The target is a TetR family transcriptional regulator from Anoxybacillus, possibly just one domain of it: MKRERQKKQTRILLQQTALHLFQKQGYEQTTILQITNEAGVAKGTFFNYFRTKEEVLQSVFFSRIESICQKTMNSNNDWHKKSIPYLMS

The starting design is an 81-residue minibinder: PPAWEGVSEETRRRRAKRLREIFKELREEMQAIMAGKDTPEEREARARRMKELLDELEELWPKVEPSVVREVFEDFARKMQ

Predicted starting complex, target first:
């Protein structure tokens, strides 16, 4: 339980840190090392959650799209990401 | 009243059409990045374009009927599988 909650928190932290750096300095200028350093984790920790920087970018953009659309459909429907395997792989 | 009410059918149709176009282009850009065949400059350009599309989406979505937004998003999610 504690380990699973920490894994979820770490994944979210990496996503949010990556988004911040992508917006601040550009996508190509942002390295995995910069992301892990800014997030306060070891570089190897990144690879527990994402295989590549491209996977992080896709994850971040899809989460943004979900957030934008969720406000529109906040009427007890289940449009959430259960049918979006990219974020789960 | 909601921004999607009280407008002409032409305006509603135009907004819905643009919404579908935004999602289609977002899907294409994301798929192209994941294909891994771009130069670094092309990837950066795609990332910038996707940000522009998301900014437009954020402005547009409150002006489109919720049922249309749901339909378009569900189609996008299905095609990203």
């Amino acid at each position: 339980m504690k380990r699973e909650r920490q894994k979820k928190q770490t994944r979210i932290l990496l996503q949010q840190t990556a988004l911040h750096l992508f917006q601040k300095q550009g996508y190509e200028q942002t390295t995995i090392l910069q992301i892990t350093n800014e997030a306060g984790v070891a570089k190897g920790t990144f690879f527990n959650y994402f295989r590549t920087k491209e996977e992080v970018l896709q994850s971040v953009f899809f989460s943004r799209i979900e957030s934008i659309c969720q406000k529109t459909m906040n009427s007890n429907n289940d449009w959430h990401k259960k049918s979006i395997p990219y974020l789960m792989s | 009243p909601p921004a999607w009410e009280g407008v002409s059918e032409e305006t509603r149709r135009r907004r819905a059409k643009r919404l579908r176009e935004i999602f289609k282009e977002l899907r294409e850009e994301m798929q192209a990045i994941m294909a891994g065949k771009d130069t670094p400059e092309e990837r950066e350009a795609r990332a910038r374009r996707m940000k522009e599309l998301l900014d437009e989406l954020e402005e547009l979505w409150p002006k489109v009927e919720p049922s249309v937004v749901r339909e378009v998003f569900e189609d996008f999610a299905r095609k990203m599988q």

Three binder helices meet the target. The first lies against the target's helical stretch from Glu54 to Ile65. The second runs from the target's Gly26–Glu28 loop past Phe61 and Arg64 to Thr72. The third covers target Phe62, Ile65 and Cys69 and reaches Trp79 and Ile84. All structures and outcomes here come from prediction, with no affinity ever measured.

## Mutant 1: position 76

The binder's Phe76 rests on target Phe62 and Ile65. With alanine in place of Phe76, is predicted binding an improvement or a regression over the starting design?

Result: A regression. No reliable pose emerges, probably because a methyl group cannot cover the hydrophobic patch that the ring did.

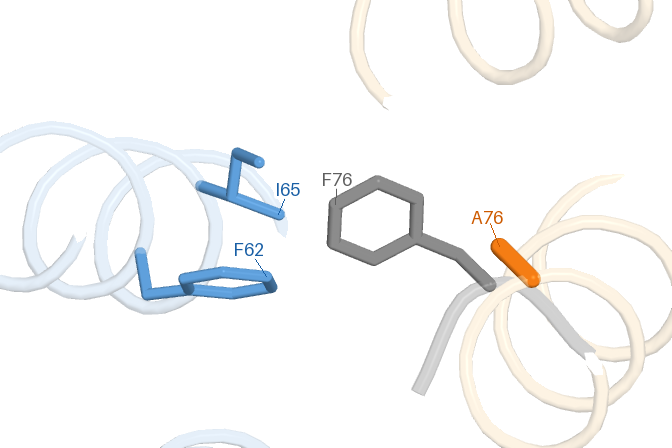
Alanine in place of Phe76 beside target Phe62 and Ile65, with the old side chain gray, the new one orange and target residues blue. The close-ups each come from a single predicted structure, whose polar contacts are dashed; the text counts only contacts that most of the models share.

## Mutant 2: positions 40 and 44

Binder Pro40 touches target Glu28, while Glu44 hydrogen-bonds to the backbone of target Tyr27 and Glu28. With tyrosine in place of Pro40 and histidine in place of Glu44, is the binder predicted to bind more or less avidly?

Result: Less avidly, it seems, and its placement becomes uncertain. Losing a carboxylate suited to backbone amides could be responsible, though the tyrosine cannot be ruled out.

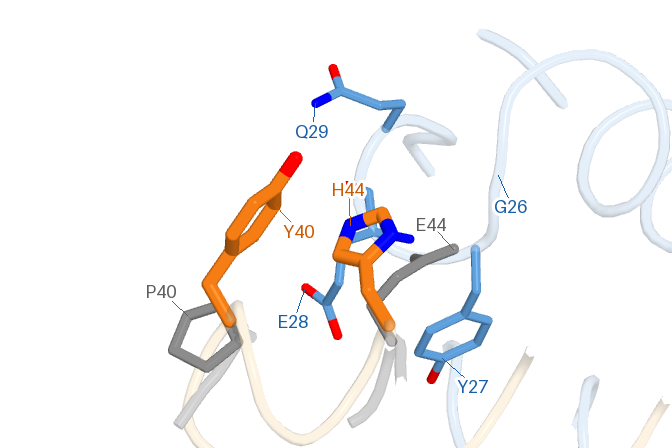
Tyrosine at 40 and histidine at 44, overlaid on the earlier pose near target Gly26 to Gln29.

## Mutant 3: positions 69 and 74

Binder Val69 contacts target Cys69 and Thr72; Glu74 has no consistent partner. Would alanine in place of Val69 and methionine in place of Glu74 be expected to bind less well than the starting design?

Result: No, far better, and this mutant becomes the current lead. Neither new residue steadily touches the target, but the pose shifts, bringing binder Met30 and Ile33 onto target Phe61 and Leu54 onto target Ile68. A smaller residue at 69 may let the helices settle more snugly.

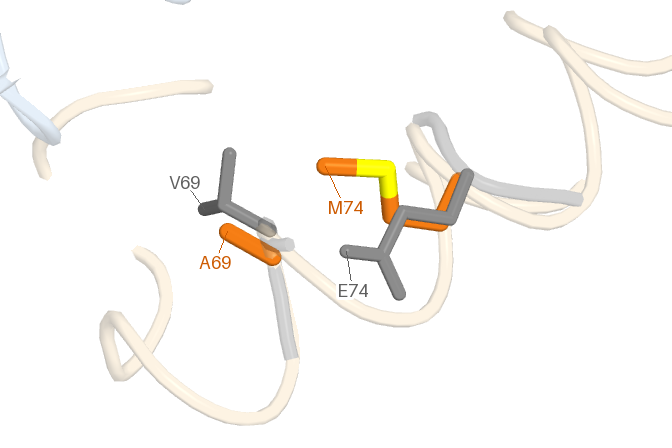
Alanine at 69 and methionine at 74, with the old binder overlaid on the new pose and no target residue close enough to draw.

## Mutant 4: position 69

Binder Ala69 makes no lasting target contact. If you put valine back in place of Ala69, keeping Met74, what would you expect for binding?

Result: A steep predicted decline, with no dependable pose. This isolates alanine as important to the current lead, plausibly because branched valine obstructs the new seating.

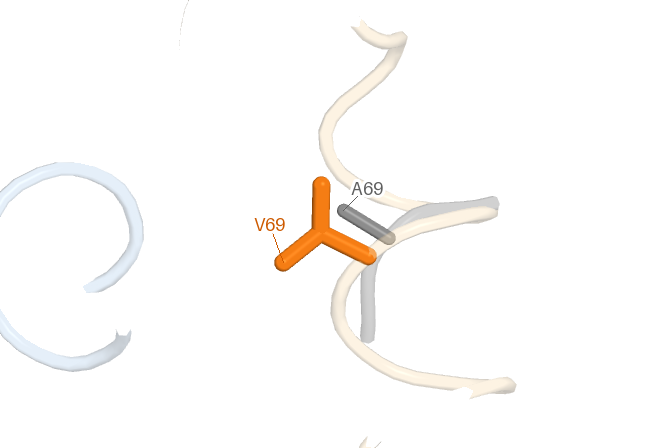
Valine in place of Ala69, overlaid on the earlier pose, with no target residue near enough to show.

## Mutant 5: position 34

Binder Met34 lies against target Glu55 and Gln58. Is arginine in place of Met34 a predicted improvement or regression?

Result: Neither; it performs on par, and methionine stays. Arginine forms a salt bridge with target Glu55 but also approaches the like charge of target Arg51, so the effects may cancel.

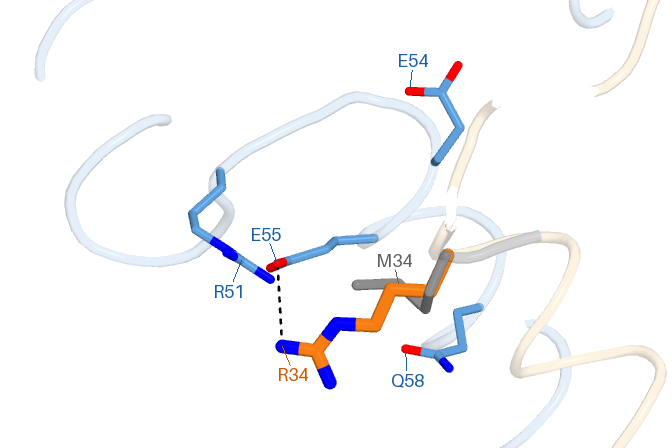
Arginine in place of Met34 near target Arg51, Glu55 and Gln58, with the old binder overlaid on the new pose.

## Mutant 6: positions 30 and 58

Binder Met30 touches target Gln58, Phe61 and Phe62, and Glu58 forms salt bridges with target Arg64 and Lys71. After phenylalanine in place of Met30 and glutamine in place of Glu58, is modelled binding more or less avid?

Result: Much less avid, it seems. The ring reaches target Ile65, while the pose shifts and binder Phe23 and Leu26 leave that residue. Glutamine keeps only a hydrogen bond to target Arg64. Lost charge pairing is a plausible cause, though either mutation could contribute.

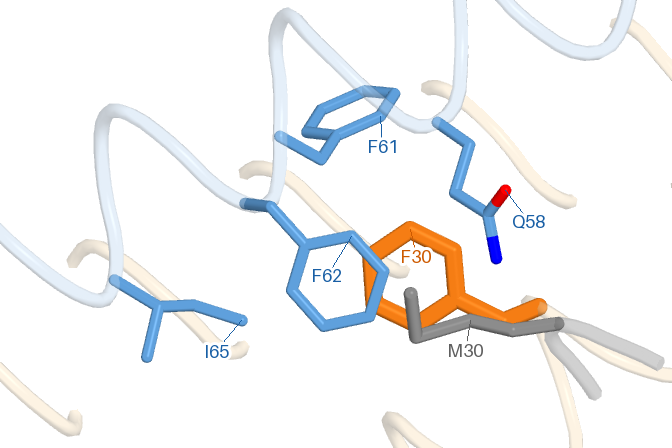
Phenylalanine in place of Met30 among target Gln58, Phe61, Phe62 and Ile65.

## Mutant 7: positions 30 and 33

Beside Met30, binder Ile33 contacts target Glu54, Leu57 and Phe61. Would phenylalanine in place of Met30 and leucine in place of Ile33 be predicted to bind less well than the current lead?

Result: No, about as well, and neither is kept. In a shifted pose, the ring trades target Phe62 for Ile65, and leucine loses target Phe61. Since Phe30 is tolerated here, suspicion for the previous decline falls on binder Gln58.

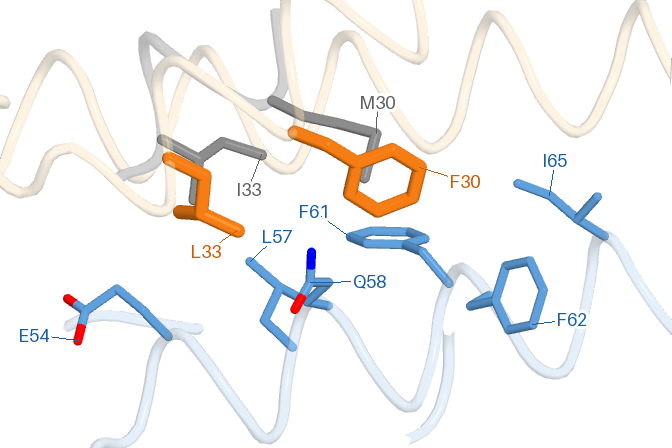
Phenylalanine at 30 and leucine at 33 against target Glu54, Leu57, Phe61 and Ile65.

## Mutant 8: positions 73 and 77

Binder Phe73 sits on target Ile65, Glu66 and Cys69, and Ala77 on target Phe62. What would you anticipate from leucine in place of Phe73 and serine in place of Ala77?

Result: Essentially no change in predicted binding, so the current lead stands. The pose moves, leucine meets target Cys69, Ile84 and Leu87, and serine grazes Leu87. One set of hydrophobic contacts apparently substitutes for another.

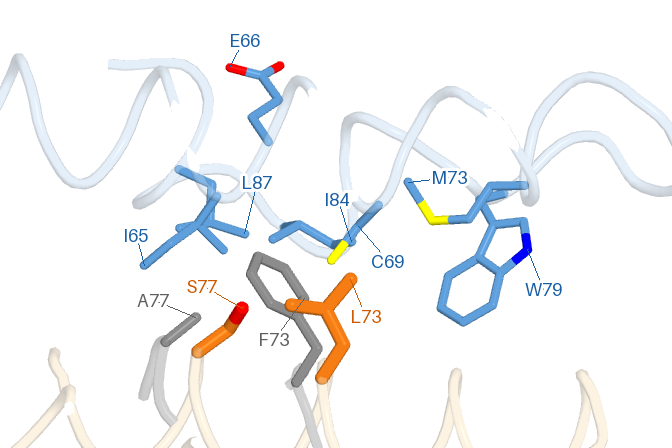
Leucine at 73 and serine at 77 near target Ile65, Cys69, Ile84 and Leu87.

## Mutant 9: position 43

Binder Arg43 leans on target Tyr27 and pairs with target Glu28. Is tryptophan in place of Arg43 an improvement or a regression in computed binding?

Result: A regression. Tryptophan touches target Tyr27 and Leu57, and the salt bridge disappears. That loss need not be the cause: a bulky, rigid ring may simply fit poorly beside this loop.

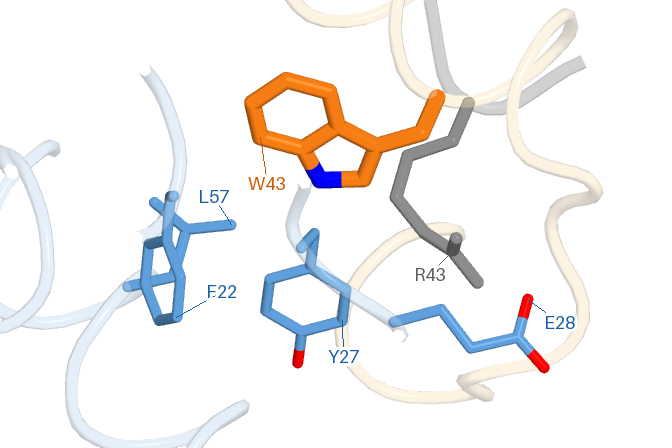
Tryptophan in place of Arg43 near target Phe22, Tyr27, Glu28 and Leu57.

## Mutant 10: positions 11 and 51

Neither Thr11 nor Lys51 of the binder touches the target consistently. With glutamate in place of Thr11 and leucine in place of Lys51, is the binder expected to bind more or less avidly?

Result: More avidly, it seems, and both mutations enter the current lead. Glu11 stays clear of the target, while Leu51 brushes target Leu19, Phe22 and Gln23. The pose shifts, moving binder Leu26 from target Ile65 to Phe61. Leucine may suit this largely nonpolar patch better than lysine, but the contact is slight and neither mutation is tested alone.

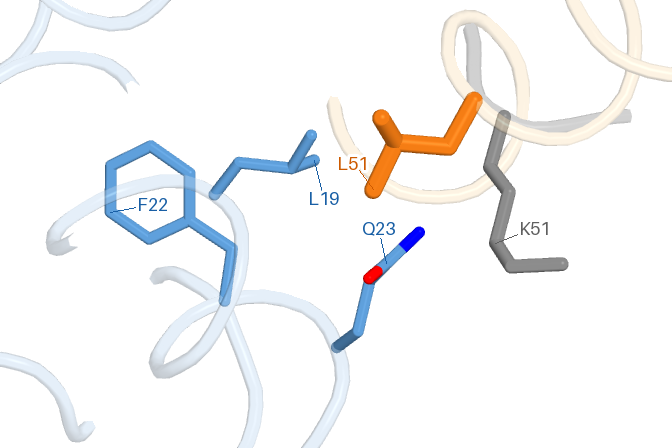
Leucine in place of Lys51 near target Leu19, Phe22 and Gln23, with the old binder overlaid on the new pose.

## Mutant 11: positions 44 and 57

Binder Glu44 hydrogen-bonds to the backbone of target Tyr27 and Glu28, and binder Leu57 touches target Ile68. Would arginine in place of Glu44 and phenylalanine in place of Leu57 be predicted to bind less well?

Result: Yes, far less well, and the complex cannot be modelled with confidence. Arginine cannot accept hydrogen bonds as glutamate does, and both mutants lacking Glu44 lose their pose, although each carries another mutation.

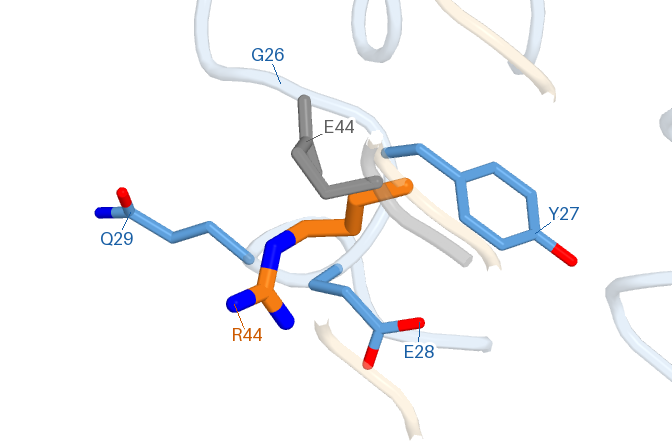
Arginine in place of Glu44, overlaid on the earlier pose beside target Gly26 to Gln29.

## Mutant 12: position 73

Binder Phe73 now nestles among target Ile65, Cys69, Trp79 and Ile84. If you tried tyrosine in place of Phe73, what would you expect?

Result: Essentially no change in modelled binding, and phenylalanine remains. Tyrosine keeps those contacts except Ile84, and its hydroxyl appears to add nothing useful.

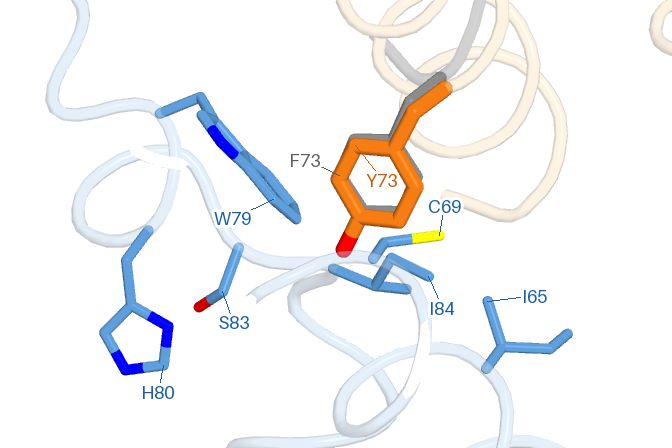
Tyrosine in place of Phe73 among target Ile65, Cys69, Trp79 and Ile84.

## Mutant 13: positions 61 and 74

Binder Trp61 covers target Ile68, Cys69 and Thr72, hydrogen-bonding to the last; Met74 has no regular partner. Are leucine in place of Trp61 and alanine in place of Met74 together a predicted improvement or regression?

Result: Neither; the mutant performs on par and is set aside. Leucine covers the same residues without the hydrogen bond, and alanine just reaches target Ser83. Hydrophobic coverage seems to be enough at 61.

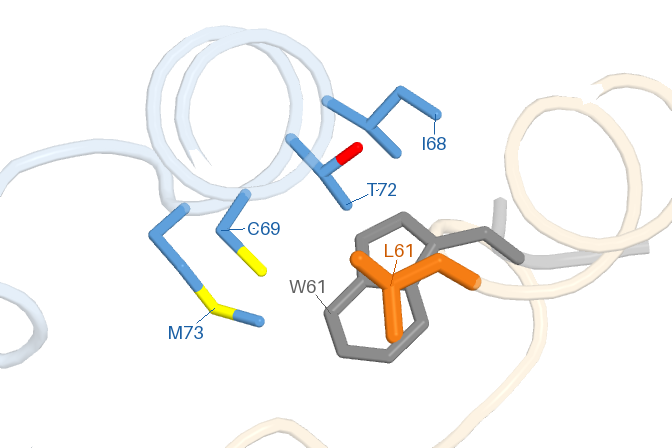
Leucine in place of Trp61 against target Ile68, Cys69, Thr72 and Met73.

## Mutant 14: position 26

Binder Leu26 rests against target Phe61. After glycine in place of Leu26, is predicted binding more or less avid?

Result: More avid, it seems, and glycine joins the current lead. It hardly touches target Phe61, but binder Phe23 regains target Ile65, while Phe76 leaves target Phe61. Removing the side chain may relieve crowding, though the contacts do not fully explain a gain from a residue that usually destabilizes helices.

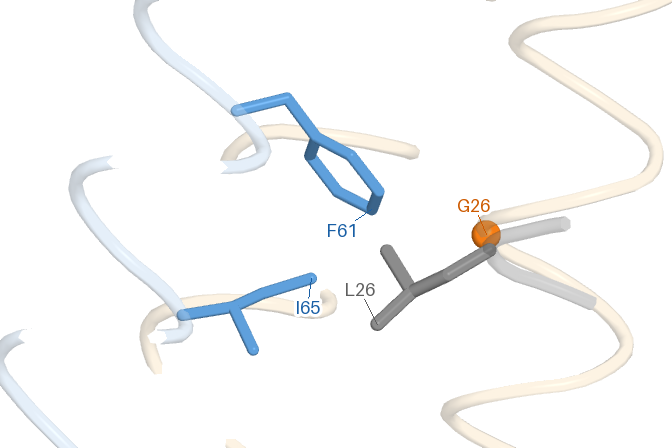
Glycine in place of Leu26 near target Phe61 and Ile65.

## Mutant 15: position 43

Binder Arg43 still touches target Tyr27 and forms its salt bridge with target Glu28. Would asparagine in place of Arg43 be expected to bind less well?

Result: No, about as well, and arginine is retained. Asparagine only skims those residues, so the salt bridge looks dispensable. Tryptophan's earlier decline therefore more likely reflects its bulk.

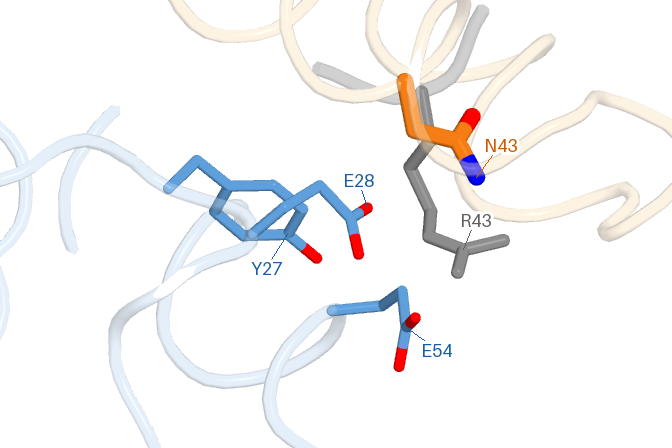
Asparagine in place of Arg43 near target Tyr27, Glu28 and Glu54.

## Mutant 16: positions 47 and 54

Binder Ala47 sits against target Tyr27, and Leu54 against target Phe61, Arg64 and Ile65. What would you anticipate from isoleucine in place of Ala47 and tryptophan in place of Leu54?

Result: A large decline in predicted binding. Isoleucine adds target Leu57, but tryptophan loses target Ile65. Binder Met50 leaves target Leu57, and Glu44 comes close to the like-charged target Glu28. Either larger side chain may be wedging the second helix out of position.

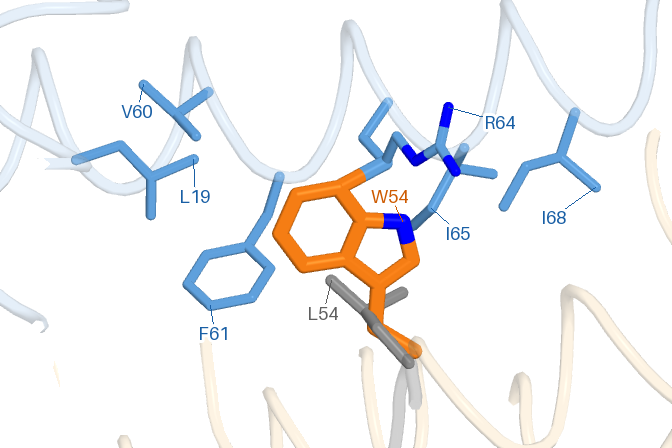
Tryptophan in place of Leu54 among target Phe61, Arg64, Ile65 and Ile68.

## Mutant 17: position 57

Binder Leu57 contacts target Ile65 and Ile68. Is phenylalanine in place of Leu57, on its own, a computed improvement or regression?

Result: Neither; it performs on par, so leucine stays. The ring adds target Cys69, while the pose shifts and binder Leu54 loses target Ile65. This tolerance points to Arg44 as the likelier problem in mutant 11, although the lead has since acquired Gly26.

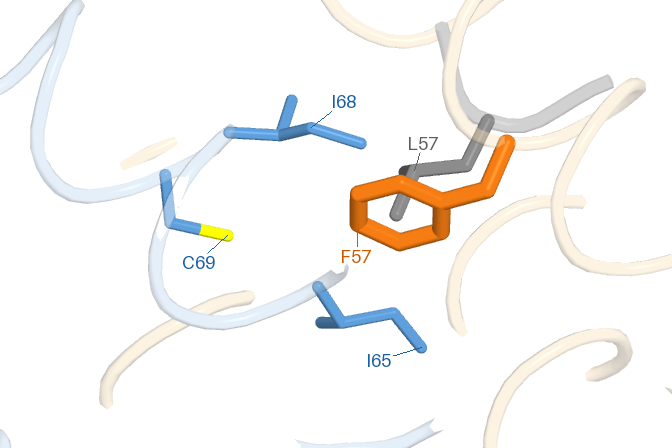
Phenylalanine in place of Leu57 against target Ile65, Ile68 and Cys69.

## Mutant 18: positions 40 and 70

Binder Pro40 touches target Glu28, and Arg70 touches target Met73. With histidine in place of Pro40 and leucine in place of Arg70, is the binder predicted to bind more or less avidly?

Result: Apparently neither; binding looks unchanged, and the current lead holds. Histidine hydrogen-bonds to target Glu28, and leucine turns to target Trp79. Both positions seem permissive, which further implicates the loss of Glu44 in mutant 2.

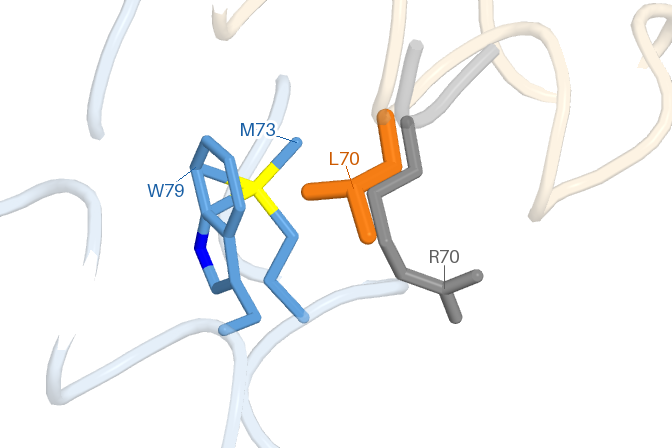
Leucine in place of Arg70 near target Met73 and Trp79.

## Mutant 19: positions 47 and 58

Binder Ala47 adjoins target Tyr27, while Glu58 pairs with target Arg64 and touches Ile68. Would arginine in place of Ala47 and tyrosine in place of Glu58 be expected to bind less well?

Result: Yes, far less well, with no convincing pose. Crowding at 47 or the lost charge at 58 could explain it; both echo earlier declines, and neither is isolated.

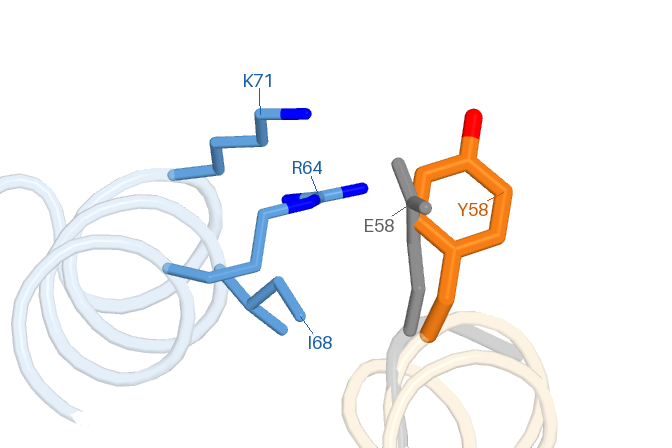
Tyrosine in place of Glu58, overlaid on the earlier pose near target Arg64, Ile68 and Lys71.

## The best design and what the target wants

Mutant 14 is the best design, with a confidently modelled interface and far better predicted binding than the start. It carries Glu11, Gly26, Leu51, Ala69 and Met74: PPAWEGVSEEERRRRAKRLREIFKEGREEMQAIMAGKDTPEEREARARRMLELLDELEELWPKVEPSVAREVFMDFARKMQ

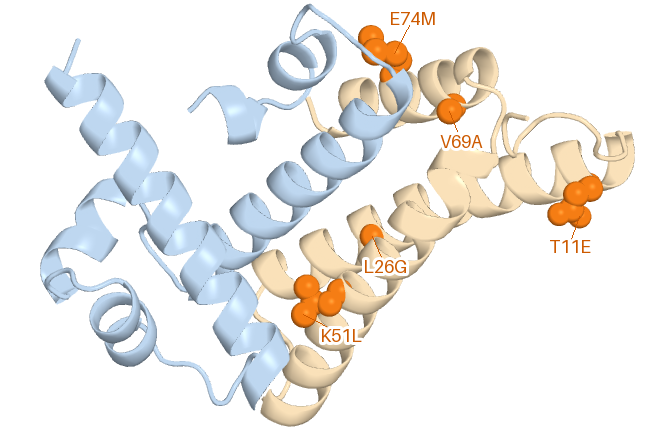
The final complex, with the target pale blue, the binder pale orange and side chains that differ from the start as orange spheres.

The predictions favor hydrophobic coverage of the target's Leu57, Phe61, Phe62, Ile65, Ile68 and Cys69, supplied by binder positions 23, 30, 33, 50, 54, 57, 61, 73 and 76. Phe76 should stay large, whereas 30, 57, 61 and 73 appear to accept either aliphatic or aromatic side chains.

They also favor glutamate at binder 44, facing the target's Tyr27–Glu28 backbone, and at 58, facing target Arg64, though this evidence comes only from paired mutations. Salt bridges from 34 or 43 bring no evident benefit.

Elsewhere the predictions favor leaving room, with alanine at binder 69, glycine at 26 and probably alanine at 47. They disfavor valine at 69, tryptophan at 43, and enlarging 47 and 54 together.